The binder covered a patch of short helices and adjoining loops on a bacterial dihydroxyacetone kinase, where aliphatic side chains lay among charged and polar ones. The binder, a 69-residue miniprotein, met this surface with its second and third helices. All structures and binding effects described here were predicted by computation, and none was measured.

Target sequence: MAKRILVPLAEGFETIEALSLVDVFRRAGARVDLAAVGENLQVTSSHRVKVAADMLLVDCIREKYDLIALPGGIPGAENLKKSEILATLLKNQNSEDKLYAAICASPALVLEHHGLLEGKNATCHPGFVDKLKSPAHAGEKVVVDKNCVTGKGAGTSIEFALELLKILMGEDKMREVAKGMAIER

Starting binder sequence: GMSREEMDRELREMLRAIPASEERQVRHRIKRLRRRLRQTNDPEELEKIEYAIDVLMQLFENYEAKRRQ

Computed backbone of the complex, before any changes:
């Protein structure tokens, strides 16, 4: 039975972070819904890469996800923060004890903002550590706490995605995907 | 679970209460759900529509909570 992952995509998303999540999970055989925030399927990254999403985020309200994973980026993370649809999906994900994740600016700007880091250790991009209520684990590449997984930034994107893959689909699947990506694990 | 009539009533009430942010998208999706509710006899699709209504009810609670701030 295929795992289903939501990766929301907003104007100004971080290219490496978003595409690493999509690529790693699709290599693993998961279903990844790359969903645009707003009304346009074409979304432009913070470094001017144009990406066509699979669907609009509003279309995701009918679906249940094994993981919701947020890329960062500026203004990508601010635009994710502003989506009440995304906030609702994340709060429901947490209330069902299902996996949610964010990397870079998004742990601080999105998860903390919506109360989704309460009682949970987290990391984020160094530039946003002052916005974390509980920064004891800030600086780590990946922090796993209960059903919440947070990551540092673009340079740790593949490690973040592989850790999520291990949690969701097991270590053997993670090692298989890493090997196919020429990563020693 | 909700009957078809109860689902339509909830969707209709939401159309009257939509706040400005994301309004066009949410309104369009609610109208689409009402259309599908009228057309479908597939139990699996009806279950997905009911789930979407639950998510929308939570969304409207979040809209309300934000307005109080």
């Amino acid at each position: 039975m295929a795992k289903r992952i939501l990766v929301p995509l907003a104007e100004g998303f971080e290219t490496i972070e978003a595409l690493s999540l999509v690529d790693v999970f699709r290599r693993a055989g998961a279903r990844v819904d790359l969903a645009a925030v707003g009304e346009n399927l074409q979304v432009t990254s913070s470094h001017r890469v144009k990406v066509a999403a699979d669907m609009l985020l509003v279309d995701c309200i009918r679906e249940k996800y094994d993981l919701i994973a947020l890329p960062g980026g500026i203004p990508g993370a601010e635009n994710l923060k502003k989506s009440e649809i995304l906030a609702t999906l994340l709060k429901n994900q947490n209330s069902e004890d299902k996996l949610y994740a964010a990397i870079c600016a998004s742990p601080a700007l999105v998860l903390e903002h919506h109360g989704l880091l309460e009682g949970k250790n987290a990391t984020c991009h160094p530039g946003f550590v002052d916005k974390l209520k509980s920064p004891a684990h800030a600086g780590e590449k990946v922090v796993v706490d209960k059903n919440c997984v947070t990551g540092k930034g673009a340079g740790t994107s593949i490690e973040f995605a592989l850790e999520l893959l291990k949690i969701l689909m097991g270590e053997d699947k993670m090692r298989e995907v890493a090997k196919g990506m020429a990563i020693e694990r | 679970g909700m009957s078809r009539e109860e689902m339509d009533r909830e969707l209709r009430e939401m159309l009257r209460a939509i706040p400005a942010s994301e309004e066009r998208q949410v309104r369009h999706r609610i109208k689409r759900l009402r259309r599908r509710l009228r057309q479908t006899n597939d139990p699996e699709e009806l279950e997905k529509i009911e789930y979407a209504i639950d998510v929308l009810m939570q969304l409207f609670e979040n809209y309300e909570a934000k307005r109080r701030q």

Each mutant carried one edit and was compared with the baseline, the best design up to that point.

Binder glutamate 22, in the second helix, was changed to histidine. Glu22 had hydrogen-bonded to target Ser83 and the backbone of Glu84 and Ile85, while resting against Ser83 and Ile85. Predicted binding, given this edit, dropped sharply. The mutant could not be placed reliably on the target, probably because an imidazole could not reproduce the carboxylate's hydrogen bonds.

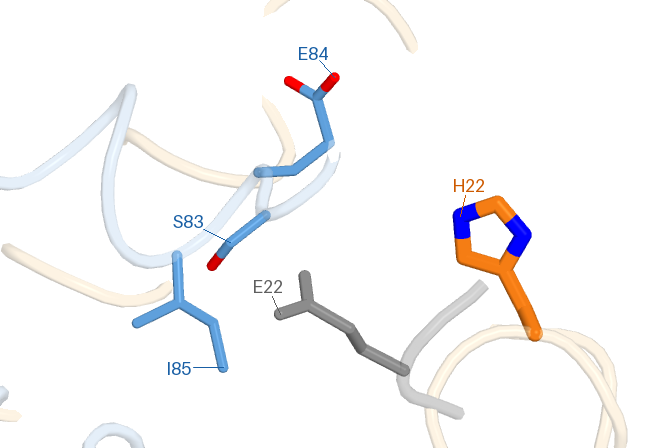
Glutamate 22 (gray) to histidine (orange), overlaid on the baseline pose, with target Ser83, Glu84 and Ile85 (blue). Throughout, dashed lines are the polar contacts of just the one model drawn; the discussion ignores those that don't recur across predictions.

Glutamate 22, with the same bonds to the target's serine and backbone, was next changed to asparagine. The mutant's computed binding was greatly diminished. No dependable pose emerged, suggesting that a shorter, neutral amide could not sustain those bonds.

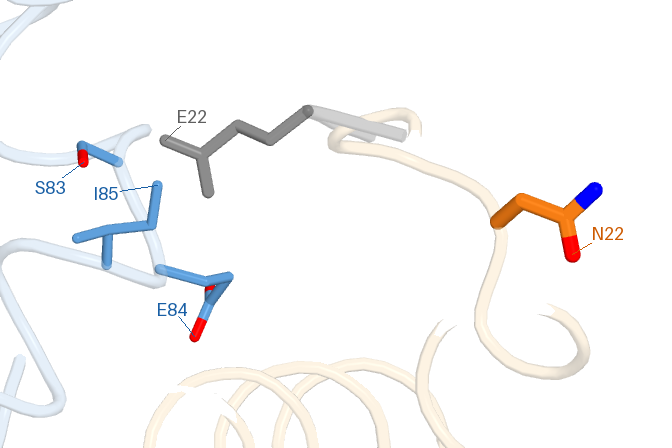
Glutamate 22 to asparagine, overlaid on the baseline pose, with target Ser83, Glu84 and Ile85.

Binder glutamine 25, which lay in the second helix against target Gly38, Glu39 and Val58, was changed to lysine. With lysine in place, the target was predicted to be engaged about as well as by the baseline, which was retained. Lys25 only grazed Glu39 and Val58, and binder Arg24 lost its packing against Glu39. A new hydrogen bond from binder Gln58 to target Asn92 may have compensated.

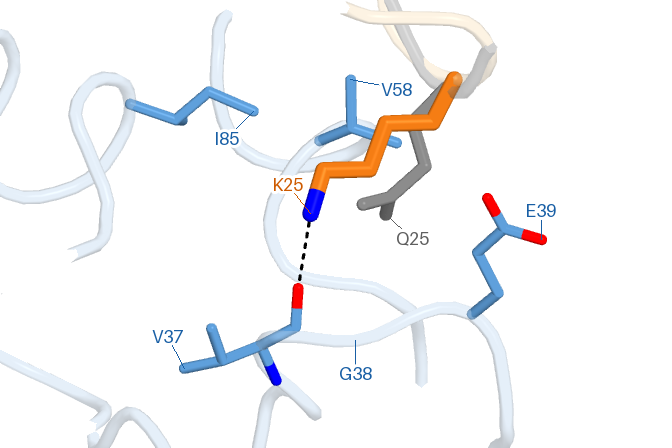
Glutamine 25 to lysine, with target Gly38, Glu39 and Val58.

In the binder's third helix, leucine 56, which touched target Ile61, was changed to methionine. The modelled hold on the target stayed about the same, and the edit was not kept. Met56 still met Ile61, and binder Gln58 gained a hydrogen bond to target Asn92. One long nonpolar side chain apparently stood in for another.

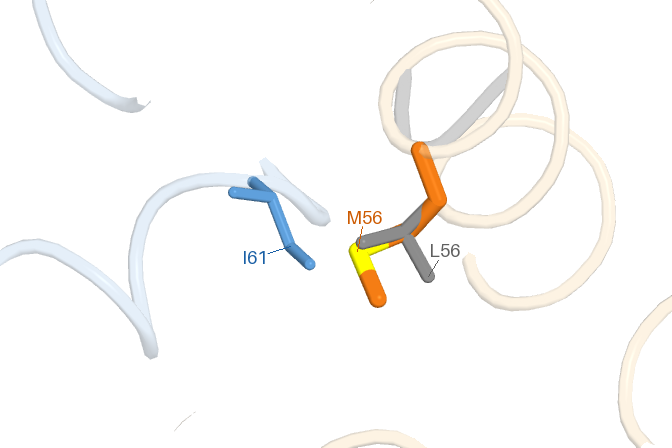
Leucine 56 to methionine, with target Ile61.

Binder glutamate 22, the partner of target Ser83 and the adjacent backbone, was changed to aspartate. Predicted binding fell steeply. The complex had no trustworthy arrangement. Because aspartate kept the charge but was one methylene shorter, reach appeared to matter here.

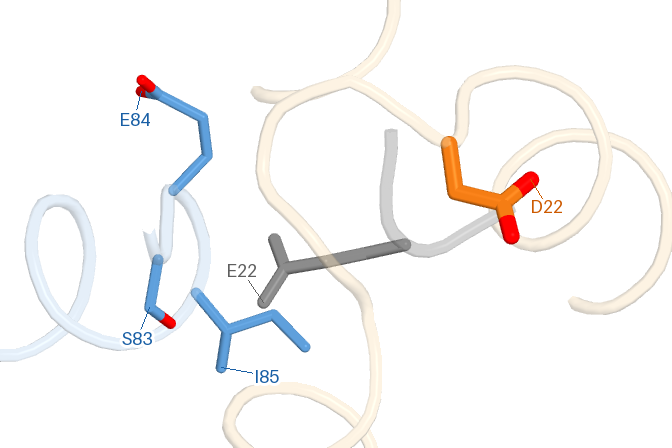
Glutamate 22 to aspartate, overlaid on the baseline pose, with target Ser83, Glu84 and Ile85.

Binder glutamine 25, beside target Gly38, Glu39 and Val58, was changed to glutamate. This mutant's expected binding was severely diminished. Its position on the target was uncertain, but the edit added negative charge with little change in shape, making repulsion from Glu39 a plausible cause.

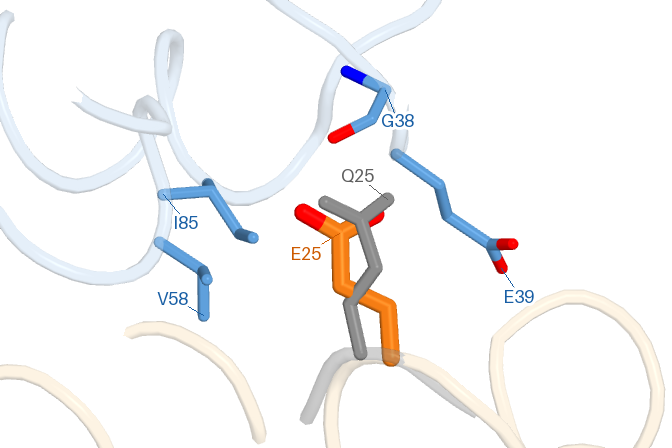
Glutamine 25 to glutamate, overlaid on the baseline pose, with target Gly38, Glu39 and Val58.

Arginine 36, in the binder's second helix and without a consistent target contact, was changed to glutamine. With this edit in place, the target was predicted to be engaged better, and the mutant became the baseline. Gln36 only brushed target Arg62, but binder Glu45 gained a salt bridge to that arginine. Removing a nearby positive charge may have eased this pairing.

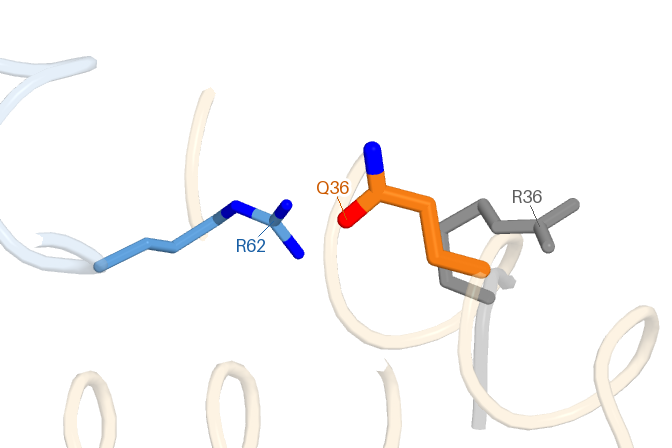
Arginine 36 to glutamine, with target Arg62.

The binder's new glutamine 36, in faint contact with target Arg62, was changed to phenylalanine. With the ring present, the computed hold loosened. Phe36 lay against Arg62 while binder Tyr51 lost its contact there, so the ring may have displaced a more useful interaction.

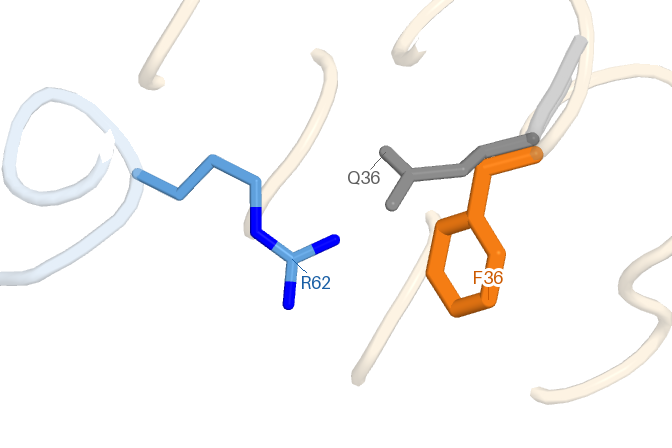
Glutamine 36 to phenylalanine, with target Arg62.

Binder glutamate 22, which both hydrogen-bonded and packed along target Ser83 to Ile85, was changed to isoleucine. Predicted binding dropped far below the baseline. No reliable binding mode was found, consistent with nonpolar contact being unable to replace the carboxylate's bonds.

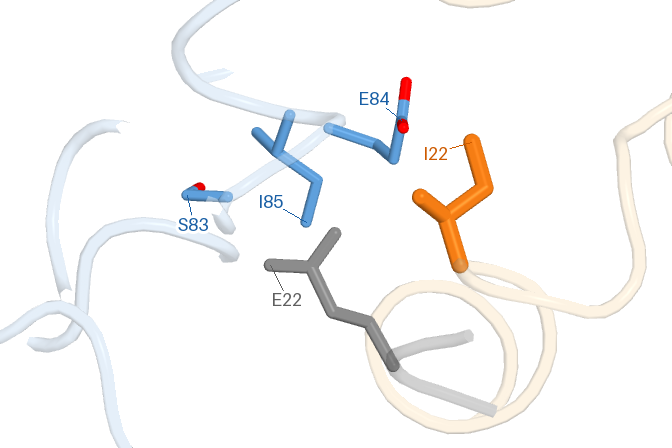
Glutamate 22 to isoleucine, with target Ser83, Glu84 and Ile85.

Valine 55, which sat against target Ile61 from the binder's third helix, was changed to tyrosine. The mutant's modelled binding was much diminished. Tyr55 touched both Ile61 and target Thr88, so lost contacts did not explain the result. The ring may have been too bulky for close seating.

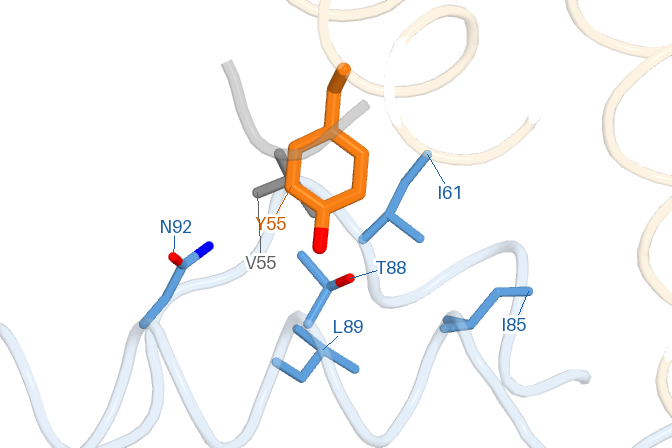
Valine 55 to tyrosine, with target Ile61, Ile85, Thr88, Leu89 and Asn92.

Binder valine 26, a second-helix residue resting on target Ile85, was changed to isoleucine. With isoleucine in place, predicted engagement was better than the baseline's, and the edit was carried forward. Ile26 had the same partner, and its extra carbon probably filled the space beside Ile85 more completely.

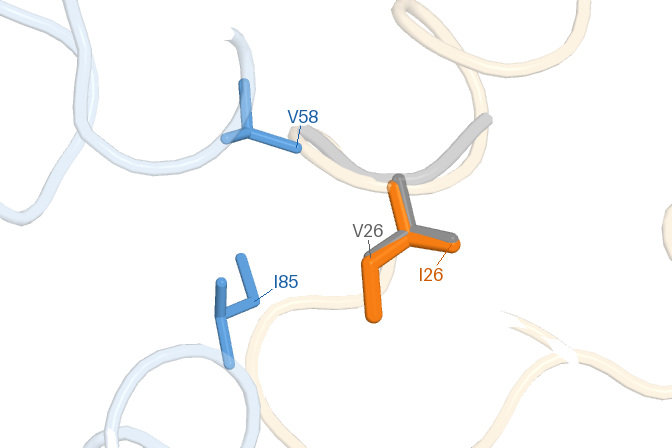
Valine 26 to isoleucine, with target Val58 and Ile85.

Binder glutamine 25, now touching target Glu39 and Val58, was changed to tryptophan. The expected hold on the target loosened greatly. Trp25 hydrogen-bonded to Glu39 and met target Leu56, but left Val58. Binder Glu10 gained a salt bridge to target Arg48, and binder Ile18 and Arg29 reached target Ser83 and Asp59, respectively. These additions did not account for the decline, although the indole may have fitted poorly where glutamine had lain.

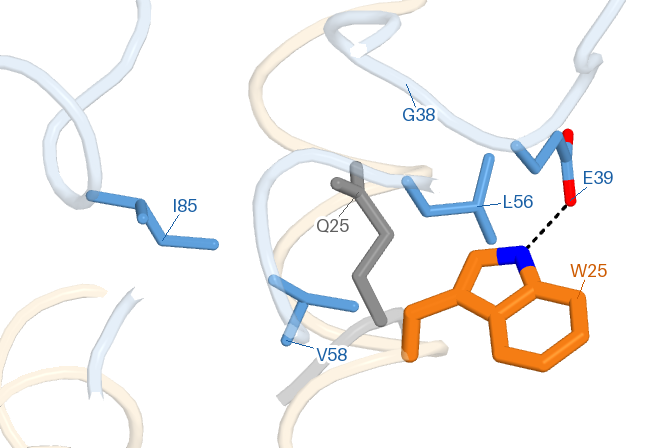
Glutamine 25 to tryptophan, with target Glu39, Leu56 and Val58.

Arginine 24 of the binder's second helix, salt-bridged to target Glu39, was changed to lysine. Computed binding stayed roughly level, and the baseline stood. Lys24 made only marginal contact with Glu39, suggesting that the bridge contributed little.

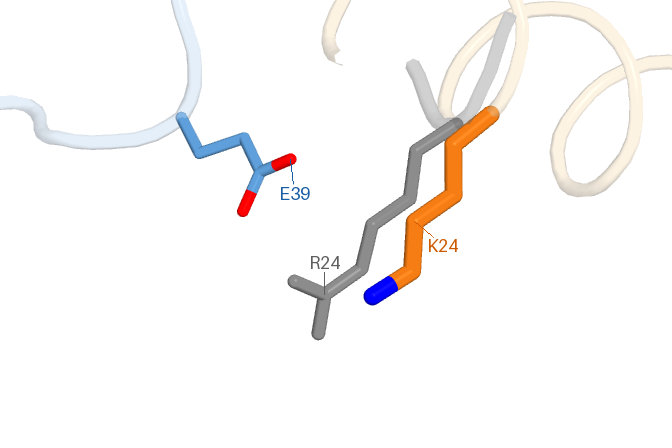
Arginine 24 to lysine, with target Glu39.

Lysine 48 of the binder's third helix, which lightly touched target Arg62 and Glu63, was changed to arginine. The mutant's predicted binding was diminished. The new side chain lay close to Arg62, and repulsion between the positive charges was the likely cost.

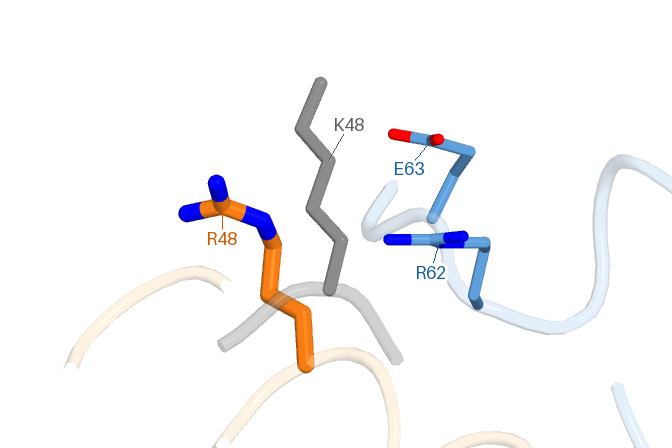
Lysine 48 to arginine, with target Arg62 and Glu63.

Binder leucine 59, packed from the third helix against target Glu84, Ile85 and Thr88, was changed to alanine. With alanine in place, the target was engaged better in the prediction, and this mutant became the baseline. Ala59 retained Glu84 and Ile85, while binder Val55 gained target Thr88 and Leu89, and binder Lys48 settled against target Glu63. The smaller side chain probably let the helix seat more closely.

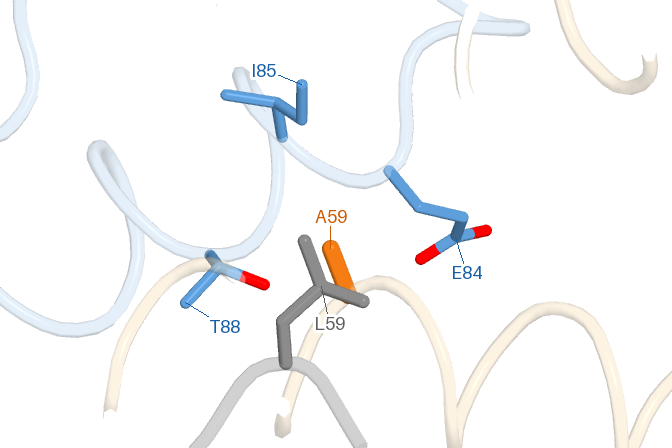
Leucine 59 to alanine, with target Glu84, Ile85 and Thr88.

Lysine 66, near the end of the binder's third helix and salt-bridged to target Glu84, was changed to histidine. The modelled hold was essentially unchanged, and lysine was kept. His66 hydrogen-bonded to Glu84, apparently an adequate substitute for the ion pair.

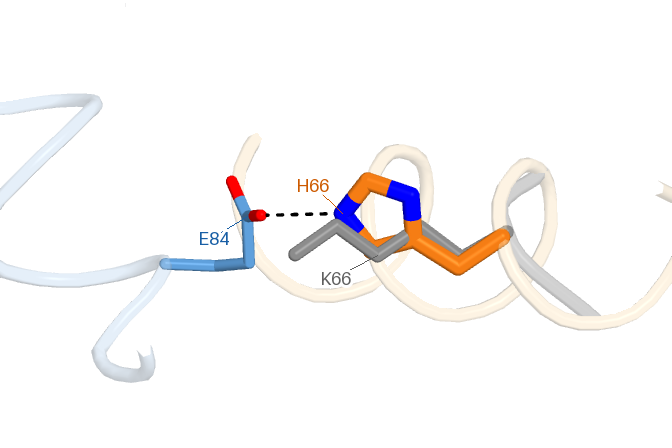
Lysine 66 to histidine, with target Glu84.

Binder leucine 56, by now in contact with target Ile61 and Ile85, was changed to valine. Predicted binding, given this edit, dropped heavily. Val56 scarcely reached either isoleucine. Binder Leu33 and Gln36 gained contacts with target Arg62, but binder Arg29 brought a like charge near it. Binder Ile18 lost target Asn79 and Lys82, and binder Ser21 lost its hydrogen bond to target Glu39. The shorter side chain probably underfilled the nonpolar center and shifted the interface.

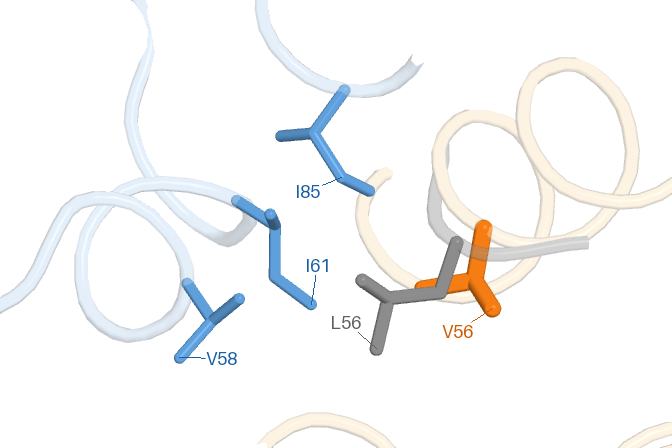
Leucine 56 to valine, with target Val58, Ile61 and Ile85.

Isoleucine 18 of the binder's second helix, lying against target Val37, Asn79, Lys82 and Ser83, was changed to valine. The mutant's computed binding was about preserved, and the baseline remained. Val18 kept the same partners, suggesting that the smaller side chain sufficed. Binder Pro19 gained contact with target Lys82, while binder Ser21 lost its hydrogen bond to target Glu39.

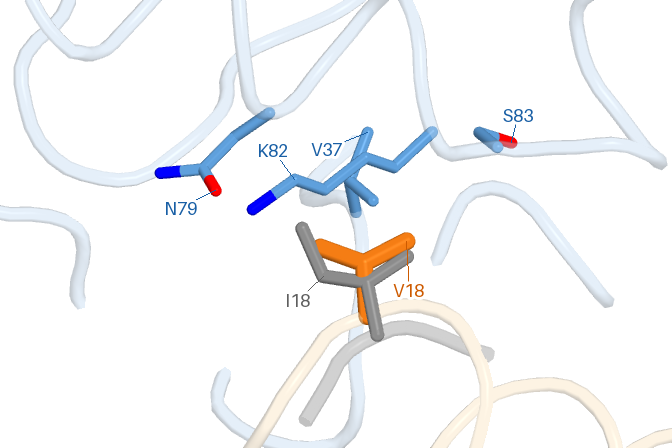
Isoleucine 18 to valine, with target Val37, Asn79, Lys82 and Ser83.

The best design of the series combined arginine 36 to glutamine, valine 26 to isoleucine and leucine 59 to alanine. Its predicted binding ranked far above that of the starting binder, and its interface was modelled with confidence.

Final binder sequence: GMSREEMDRELREMLRAIPASEERQIRHRIKRLRRQLRQTNDPEELEKIEYAIDVLMQAFENYEAKRRQ

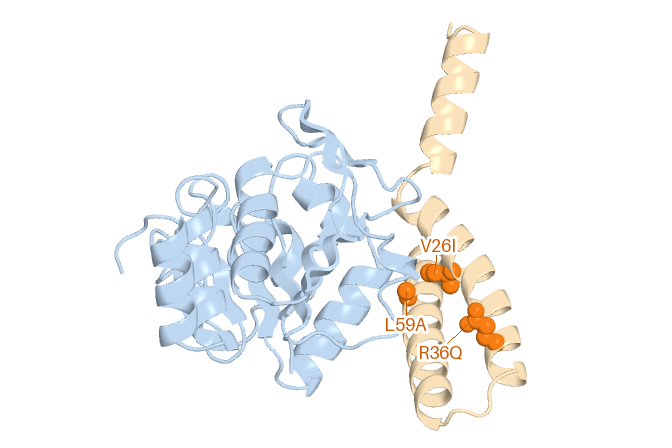
The final complex, with the target in pale blue, the binder in pale orange and the side chains that differ from the start as orange spheres.

Overall, the predictions favored a binder with glutamate at position 22, hydrogen-bonded to target Ser83 and the backbone of Glu84 and Ile85. Histidine, asparagine, isoleucine and even aspartate were all very costly there. Beside this anchor, they favored closely sized nonpolar side chains over target Ile61, Ile85, Thr88 and Leu89: isoleucine at binder position 26, valine at 55, leucine or methionine at 56, and alanine at 59. Fit appeared to matter more than added contact, since both a large ring at 55 and a shortened chain at 56 were strongly disfavored.

Around that center, the predictions favored glutamine or lysine at binder position 25, near target Glu39 and Val58, and strongly disfavored glutamate and tryptophan. Near target Arg62, which paired with binder Glu45, they preferred glutamine to arginine or phenylalanine at binder position 36, and lysine to arginine at 48. Binder positions 18, 24 and 66 were more permissive, accepting valine, lysine and histidine, respectively, with little change in predicted binding.